# Antibody Fv variants against a dinitrogenase cofactor biosynthesis protein

The target was a dinitrogenase iron-molybdenum cofactor biosynthesis domain-containing protein from Syntrophaceae.

Target sequence: MKVAIPMFKDRISPLFSTAPEALLVQTEGGRVCGSWKINLARLSPTERRVKFLGLGIEALFCGGIDEATRRWFERQGIHVEDNRMGNAMEILERHLYASCSERLNET

Starting Fv, numbered sequentially along each chain: VH: QITLKESGPTLVKPTQTLTLTCTFSGFSLSTNNMAVSWIRQPPGKALEWLASIYAKDDKDNNPSLKSRLTVTKDTSKNQVVLTMTNMDPVDTATYYCARPDLPYGAPTGLDIWGQGTLVTVSS VL: DIQMTQSPSSLSTSVGDRVTITCRASQDVGFLLAWYQQKPGKAPKLLIYAADRLQSGVASRFSGSGSGTDFTFTISSLQPEDVATYFCQQYLEIPWTFGQGTKLEIK

The predicted pose of the binder on its target:
């Protein structure tokens, strides 16, 4: 599973629209297998959305994101976890655990 | 195998309300990022997107028709219902329901279509 | 709304010929463009998505190219079963919009 996290330094960026970089994270079975940094500087709003889509991600973990952009990603099949703050890897790991529990309960 | 089928009246009088049902199998709107869309095509003219409904009850309507359109779902029956008020002869078209193939993070078009149903609006 | 303009509106050519159809978007749509084939009385069939990706089960003689506002659809060697109307669709922004179509016939 591929996940993208718009970043400011080592933290989740407060705003999706202004994040200078993102972390692309590969996970398998709820474990992180690798990560890569991606430059987002100087992209227009449209270029930014299309760039994230082109990464082939399943999920986006971000801080603030406007409702229209959040829905745009979800219309493209990308799950958005918005309004996150703090250390990016800690937030991601916490979500992976919760998602596994939800899938088991939905059976 | 994924299938969709439109059902409803084929003849409607001006000012009446159209109700169409899309019945589908092979997937559920209660899971993942699933969506069903309604599209119409007037005879000899371009396709027009009408509305989409999603697993989490999010809905999108074509702004040009927003006051006339309602889309709802019944996930227990695998159905999506389109309601369109104040029908006019210009609304005569073949109406389709369709679904995108949504593999994770892959941008796709509308891959799975119903056969379509022709709705004629005439007095 | 993003308008999609196709050219030509109709085309008559011979079996084995290369066919080229163009689609122009009124605004930048990135690579979020699809091509459909429609035969009389039938639902549209998706041929190409993401501007240049061939849908599963579609013959390799069909291809797409372009990004931004200018897109091209090509049939490398026209076959008798390719007689149909072809149209593009952008899916960057709602309302999703379709081209008026290009009617393809064999001489």
């Amino acid at each position: 599973m591929k996940v993208a996290i718009p970043m400011f330094k080592d933290r989740i960026s407060p705003l999706f629209s202004t994040a200078p970089e993102a972390l692309l994270v590969q996970t398998e079975g709820g474990r992180v297998c690798g990560s890569w940094k991606i430059n987002l500087a100087r992209l227009s709003p449209t270029e930014r959305r299309v760039k994230f889509l082109g990464l082939g991600i399943e999920a986006l973990f971000c801080g603030g994101i406007d409702e229209a952009t959040r829905r745009w990603f979800e219309r493209q099949g990308i799950h958005v976890e918005d309004n996150r703050m703090g250390n990016a890897m800690e937030i991601l790991e916490r979500h992976l655990y919760a998602s596994c529990s939800e899938r088991l309960n939905e059976t | 195998q994924i299938t969709l089928k439109e059902s409803g009246p084929t003849l409607v009088k001006p000012t009446q309300t159209l109700t169409l049902t899309c019945t589908f199998s092979g997937f559920s709107l209660s899971t993942n990022n699933m969506a069903v869309s309604w599209i119409r095509q007037p005879p000899g003219k371009a396709l027009e997107w009408l509305a989409s409904i999603y697993a989490k009850d999010d809905k999108d309507n074509n702004p040009s028709l927003k006051s006339r359109l309602t889309v709802t779902k019944d996930t227990s029956k695998n159905q999506v219902v389109l309601t369109m008020t104040n029908m006019d002869p210009v609304d005569t078209a073949t109406y389709y329901c369709a679904r995108p193939d949504l593999p994770y993070g892959a941008p796709t078009g509308l891959d799975i279509w119903g056969q379509g149903t022709l709705v004629t609006v005439s007095s | 709304d993003i308008q999609m303009t196709q050219s030509p509106s109709s085309l008559s050519t011979s079996v084995g010929d290369r066919v080229t159809i163009t689609c122009r978007a009124s605004q930048d749509v990135g690579f979020l463009l699809a091509w459909y084939q429609q035969k009389p009385g039938k639902a549209p069939k998706l041929l190409i998505y993401a501007a240049d990706r061939l849908q599963s089960g579609v013959a390799s003689r069909f291809s797409g190219s372009g990004s931004g506002t200018d897109f091209t659809f090509t049939i490398s060697s026209l076959q008798p079963e390719d007689v149909a109307t072809y149209f593009c669709q952008q899916y960057l922004e709602i309302p999703w919009t379709f081209g008026q179509g290009t009617k393809l016939e064999i001489k």

All structures and changes in binding described here were predicted, and none was measured.

## Trial 1

Mutating heavy Leu102 to Arg greatly improved predicted binding. In CDR-H3, the leucine had only grazed target Arg75, Gln76 and Gly77. Arginine hydrogen-bonded to the backbone of target Arg75, and heavy Asp60 gained packing against that same residue. A long hydrogen-bond donor probably suited this accessible backbone better than a hydrocarbon. This variant became the template, the design on which further mutations were made.

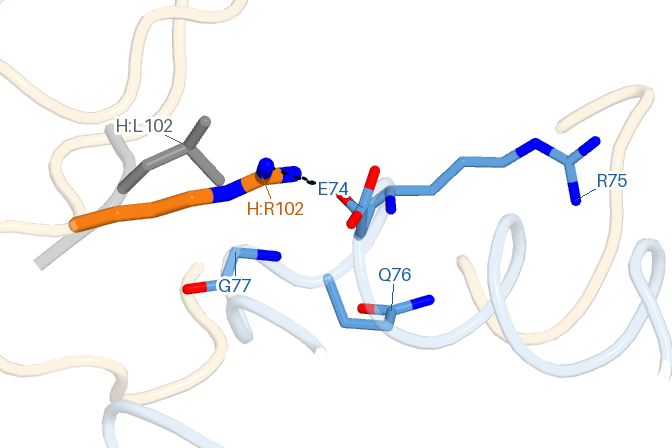
Heavy Leu102 to Arg beside target Glu74 through Gly77, with the old side chain gray, the new one orange and the target residues blue. Dashes in these pictures mark polar contacts in a single prediction; some don't hold up in repeat predictions, and the text doesn't count them.

## Trial 2

Light Phe31 to Tyr left predicted binding essentially unchanged. This CDR-L1 phenylalanine lay against target Val50, Leu53 and Gly54. Tyrosine hydrogen-bonded to the target backbone at Val50 and Gly54 but kept only the Val50 packing, so gain and loss may have cancelled. The template retained Phe.

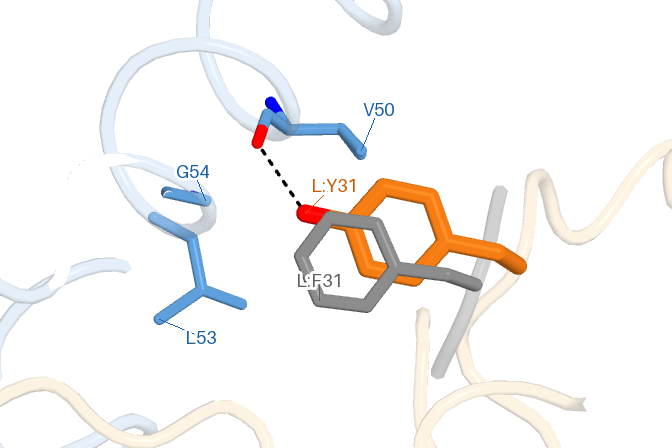
Light Phe31 to Tyr, with target Val50, Leu53 and Gly54.

## Trial 3

With heavy Asp58 to Gln, the design ranked about level with the template. The CDR-H2 aspartate formed a salt bridge with target Arg71 but also sat near the negative charge of target Glu74. Glutamine stayed against Arg71 and hydrogen-bonded to its backbone. Removing the charge apparently gave up an attraction and a repulsion together. The mutation was not kept.

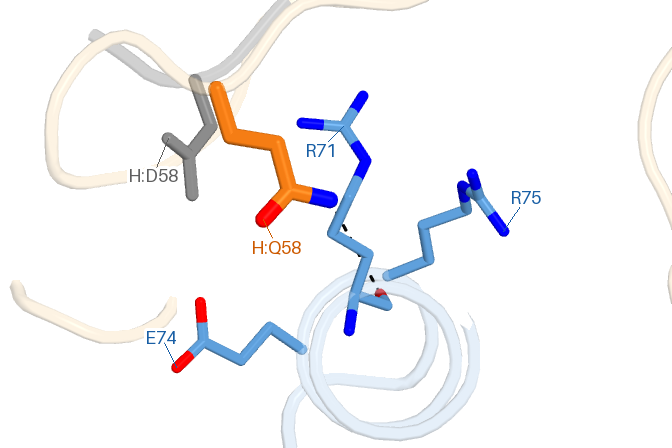
Heavy Asp58 to Gln, with target Arg71, Glu74 and Arg75.

## Trial 4

Heavy Asp60 to Trp, heavy Tyr104 to Thr and light Leu32 to Ala together made binding far less likely, by the model. No reliable pose emerged. In the template, heavy Asp60 paired with target Arg71 and Arg75, light Leu32 rested on target Leu53 and Trp72, and heavy Tyr104 made little contact. Losing the salt bridges or the hydrophobic packing was a plausible cause, but the effects could not be separated. The set was dropped.

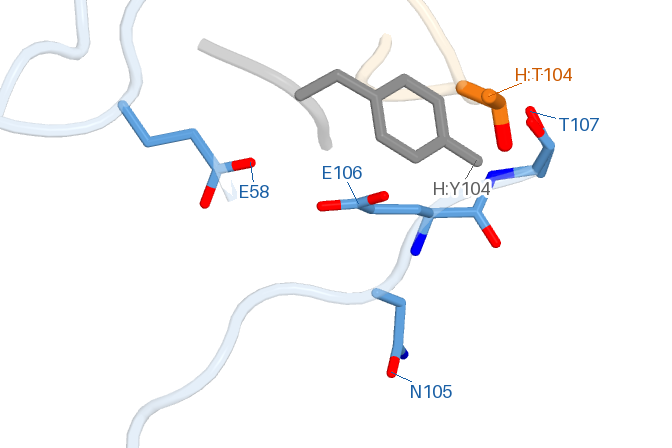
Heavy Tyr104 to Thr, overlaid on the template's pose near target Glu58 and Asn105 through Thr107.

## Trial 5

The combination of heavy Pro103 to Val, heavy Gly105 to Ala and light Ile94 to Ala was predicted to be harmless, though no better. Neither heavy position engaged the target much before or after. Light Ala94 lost the isoleucine's contact with target Arg75. Meanwhile, heavy Asp58 gained a salt bridge to target Arg75, and heavy Asp60 lost its bridge to target Arg71. The charged patch seemed able to rearrange at little cost, and the template stood.

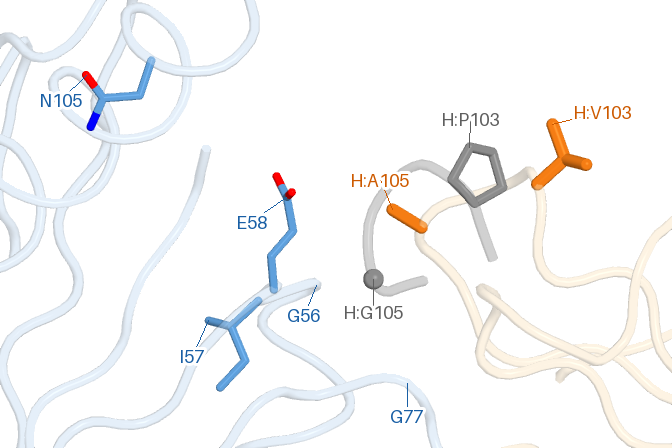
Heavy Gly105 to Ala and Pro103 to Val, near target Gly56, Ile57, Glu58 and Gly77.

## Trial 6

Pairing heavy Asp58 to Gln with light Leu92 to Tyr improved predicted binding. In CDR-L3, tyrosine preserved the leucine's packing and backbone hydrogen bond with target Trp72. It also lay against target Thr46 and Val50 and hydrogen-bonded to target Thr46 and Arg49. Heavy Gln58 hydrogen-bonded to target Arg71 and Glu74, while light Glu93 gained a salt bridge to target Arg75.

Since Gln58 alone had been neutral in trial 3, the tyrosine was the likelier source of the gain, offering a ring to the hydrophobic surface and a hydroxyl to its polar edge. Both mutations entered the template.

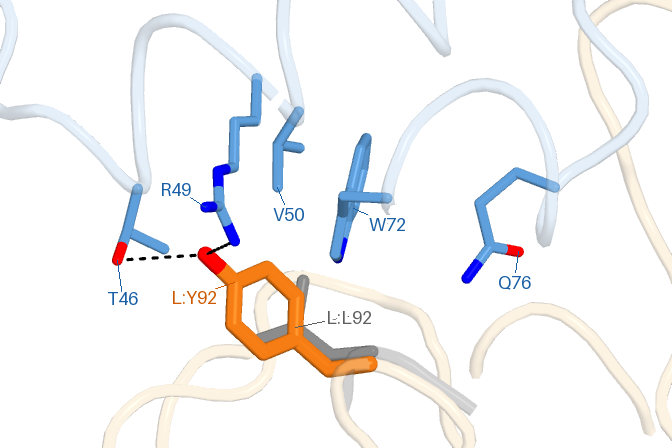
Light Leu92 to Tyr, with target Thr46, Arg49, Val50 and Trp72.

## Trial 7

A variant carrying heavy Tyr54 to Pro, light Tyr91 to Glu and light Tyr92 to Arg ranked far lower and was discarded. It could not be placed on the target with confidence. The mutations removed the heavy Tyr54 ring from target Arg75 and replaced light Tyr92 with a positive residue near target Arg49. Light Tyr91 had bonded to target Gln76 through its backbone, so any harm there may have come through loop shape. Any of the three could have contributed.

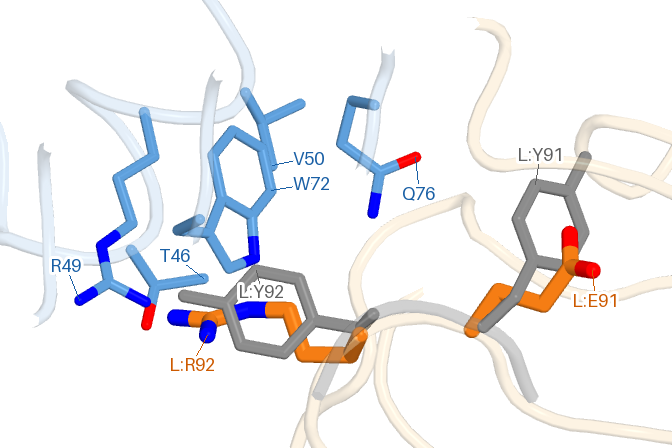
Light Tyr92 to Arg and Tyr91 to Glu, overlaid on the template's pose near target Thr46, Arg49, Trp72 and Gln76.

## Trial 8

Predicted binding was sharply reduced by heavy Asn33 to Gly, Arg102 to Leu and Gly105 to Ile. Heavy positions 33 and 105 remained marginal contacts. Heavy Arg102 had hydrogen-bonded to the target backbone at Glu74 and Arg75, whereas leucine found no lasting partner. Read alongside trial 1, this suggested that the reversion accounted for much of the loss. None was adopted.

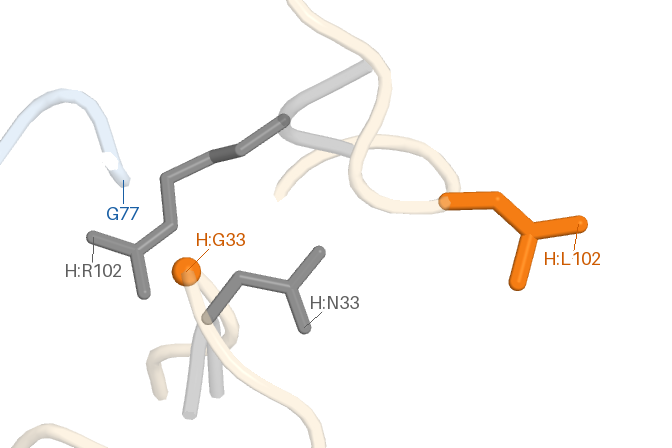
Heavy Arg102 to Leu and Asn33 to Gly near target Gly77, with the template overlaid on the variant's pose.

## Trial 9

Light Phe31 to Tyr, now in the presence of light Tyr92, made no appreciable difference to predicted binding. As before, packing against target Leu53 and Gly54 gave way to hydrogen bonds with the target backbone at Val50 and Gly54. The template was left as it was.

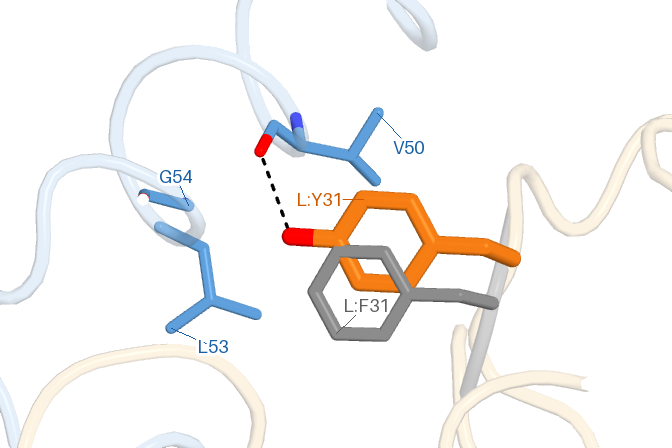
Light Phe31 to Tyr beside target Val50, Leu53 and Gly54.

## Trial 10

Changing light Phe31 to Ile was predicted to be harmful. Isoleucine reached target Val50 but not Leu53 or Gly54, and light Tyr92 also lost its contact with Val50. Hydrophobicity alone seemed insufficient: a flat ring probably covered this helix face better than a shorter, branched side chain. The mutation was rejected.

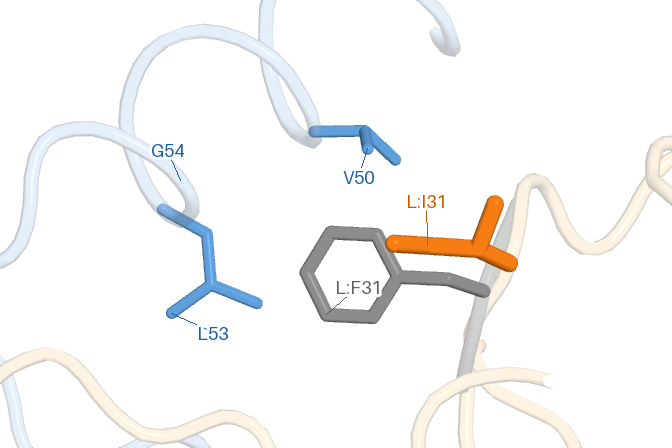
Light Phe31 to Ile, with target Val50, Leu53 and Gly54.

## Trial 11

Heavy Asp60 to Ile, Arg102 to Lys and Tyr104 to Asp gave a design much less likely to bind, by the model. Its pose was uncertain, leaving only the old contacts to interpret. Isoleucine could not supply the salt bridges to target Arg71 and Arg75, and lysine might not have reproduced the arginine's bonds to the target backbone. Aspartate also put a negative charge where the tyrosine had rested against target Glu58. No single cause was isolated, and the template stood.

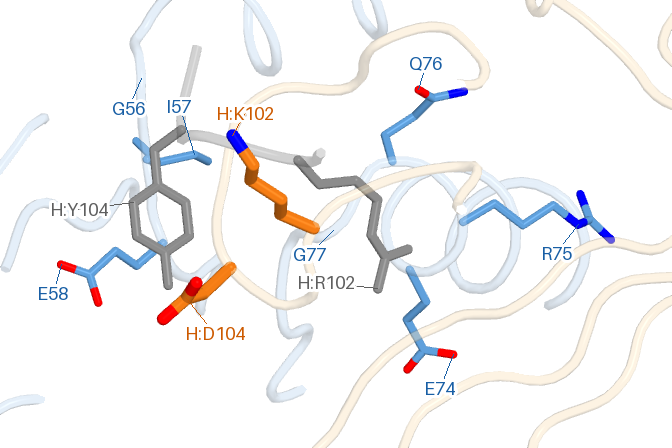
Heavy Arg102 to Lys and Tyr104 to Asp, overlaid on the template's pose near target Gly56 through Glu58 and Glu74 through Gly77.

## Trial 12

A variant carrying heavy Tyr54 to Trp, heavy Tyr104 to Pro and light Phe31 to Tyr ranked far higher and became the template. Heavy Trp54 kept the contact with target Arg75. Heavy Pro104 touched only target Gly56, where the tyrosine had also covered Ile57 and Glu58. Light Tyr31 this time retained packing on target Val50, Leu53 and Gly54 while hydrogen-bonding to the Gly54 backbone. Elsewhere, heavy Lys56 gained a hydrogen bond to target His79, although bonds from heavy Gln58 to target Arg71 and light Tyr91 to target Gln76 disappeared.

The larger indole may have suited the arginine's flat, charged end, and proline may have stiffened CDR-H3. Tyr31 alone had been neutral, but the gain could not be assigned to any one mutation.

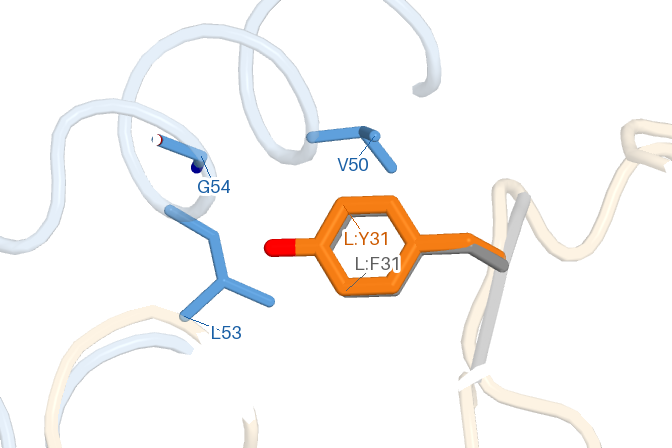
Light Phe31 to Tyr, shown with target Val50, Leu53 and Gly54.

## Trial 13

Together, heavy Trp54 to Glu, light Tyr31 to Trp and light Leu32 to Asn greatly reduced predicted binding. The model settled on no dependable pose. Glutamate removed the ring beside target Arg75, asparagine brought a polar group to target Leu53 and Trp72, and tryptophan may have been too bulky near target Gly54. These explanations remained tentative, and the set was dropped.

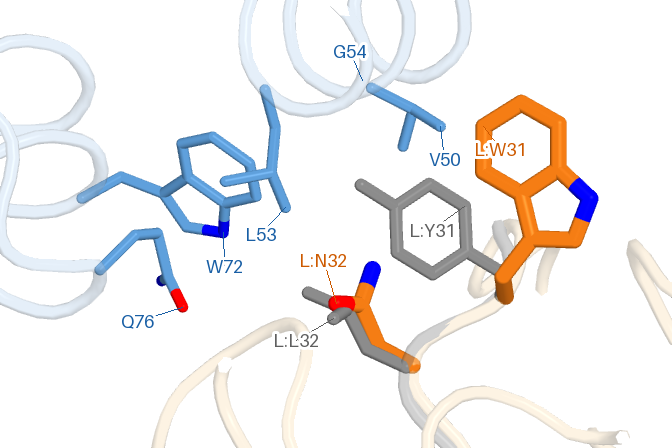
Light Tyr31 to Trp and Leu32 to Asn, overlaid on the template's pose near target Val50, Leu53, Gly54 and Trp72.

## Trial 14

Light Asp28 to Thr with light Ile94 to Gly was predicted to be very harmful. Threonine stayed against target Thr46 and removed a like-charge pairing with target Glu47, while glycine lost the packing on target Arg75. The pose shifted, separating light Glu93 from target Arg75 and breaking the heavy Gln58 bond to target Glu74. Alanine at light 94 had been tolerated in trial 5, so lost packing alone was an incomplete explanation. Glycine's flexibility or the threonine may have mattered. Neither was kept.

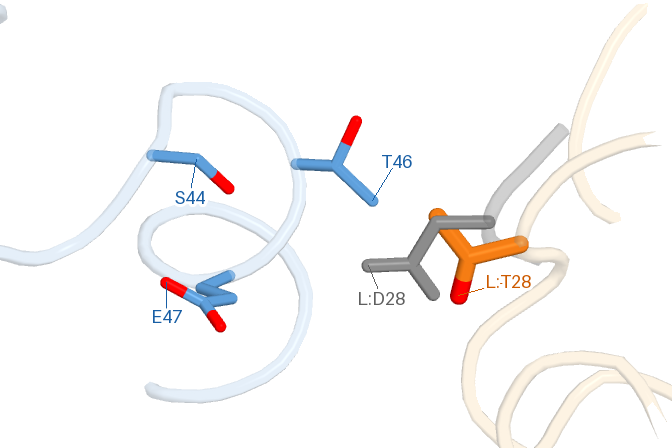
Light Asp28 to Thr, with target Ser44, Thr46 and Glu47.

## Trial 15

With heavy Trp54 to Asp and Gln58 to Arg, the design ranked lower. Despite its complementary charge, aspartate did not hold the contact with target Arg75. Arginine replaced the hydrogen bond to target Glu74 with a salt bridge but approached the positive target Arg71. Lost aromatic packing, repulsion or both probably outweighed the new pairing. The template did not change.

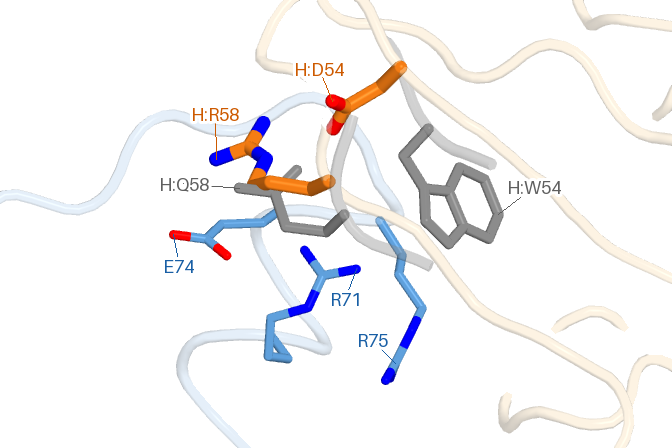
Heavy Gln58 to Arg and Trp54 to Asp, with target Arg71, Glu74 and Arg75.

## Trial 16

Heavy Gln58 to Arg, Pro104 to Trp and Gly105 to Asn strongly reduced predicted binding. Arginine again paired with target Glu74, this time near both target Arg70 and Arg71. Tryptophan lay against target Glu58 and Gly77, and asparagine against target Gly56. However, hydrogen bonds from heavy Arg102 to the target Arg75 backbone and from heavy Lys56 to target His79 were lost. The bulkier loop may have displaced more useful contacts, though its effect was not separated from the arginine's. The variant was set aside.

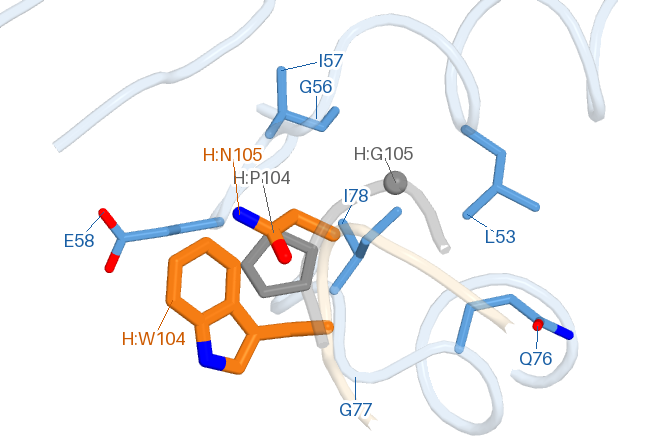
Heavy Pro104 to Trp and Gly105 to Asn, near target Leu53, Gly56, Glu58 and Gly77.

## The final design

The trial 12 variant was the best overall, with predicted binding far above the start. It carried heavy Tyr54 to Trp, Asp58 to Gln, Leu102 to Arg and Tyr104 to Pro, plus light Phe31 to Tyr and Leu92 to Tyr. Its interface was modelled with confidence.

Final sequence: VH: QITLKESGPTLVKPTQTLTLTCTFSGFSLSTNNMAVSWIRQPPGKALEWLASIWAKDQKDNNPSLKSRLTVTKDTSKNQVVLTMTNMDPVDTATYYCARPDRPPGAPTGLDIWGQGTLVTVSS VL: DIQMTQSPSSLSTSVGDRVTITCRASQDVGYLLAWYQQKPGKAPKLLIYAADRLQSGVASRFSGSGSGTDFTFTISSLQPEDVATYFCQQYYEIPWTFGQGTKLEIK

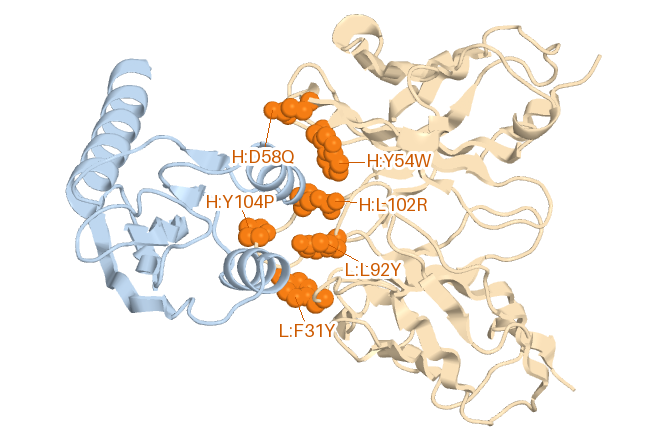
The final complex, with the target pale blue, the binder pale orange and side chains that differ from the start as orange spheres.

## What the predictions favored

Around target Arg71, Glu74 and Arg75, the clearest preference was for arginine at heavy 102, donating to the target backbone. The predictions also favored an aromatic ring at heavy 54 against target Arg75 and an acid at heavy 60 pairing with the target arginines, although both were tested only in combinations. Heavy 58 accepted Asp or Gln.

On the hydrophobic patch of target Val50, Leu53 and Trp72, the favored residues were Phe or Tyr at light 31 and Tyr at light 92, which also reached the polar target Thr46 and Arg49. The best design retained light Leu32 on this patch and light Glu93 paired with target Arg49 and Arg75.

The predictions argued directly against Leu at heavy 102 and Ile at light 31. On the weaker evidence of combined mutations, they also discouraged an acid or proline at heavy 54, Arg at heavy 58 or light 92, a hydrophobic residue at heavy 60, added bulk at heavy 104 and 105, a small or polar residue at light 32, and Gly at light 94.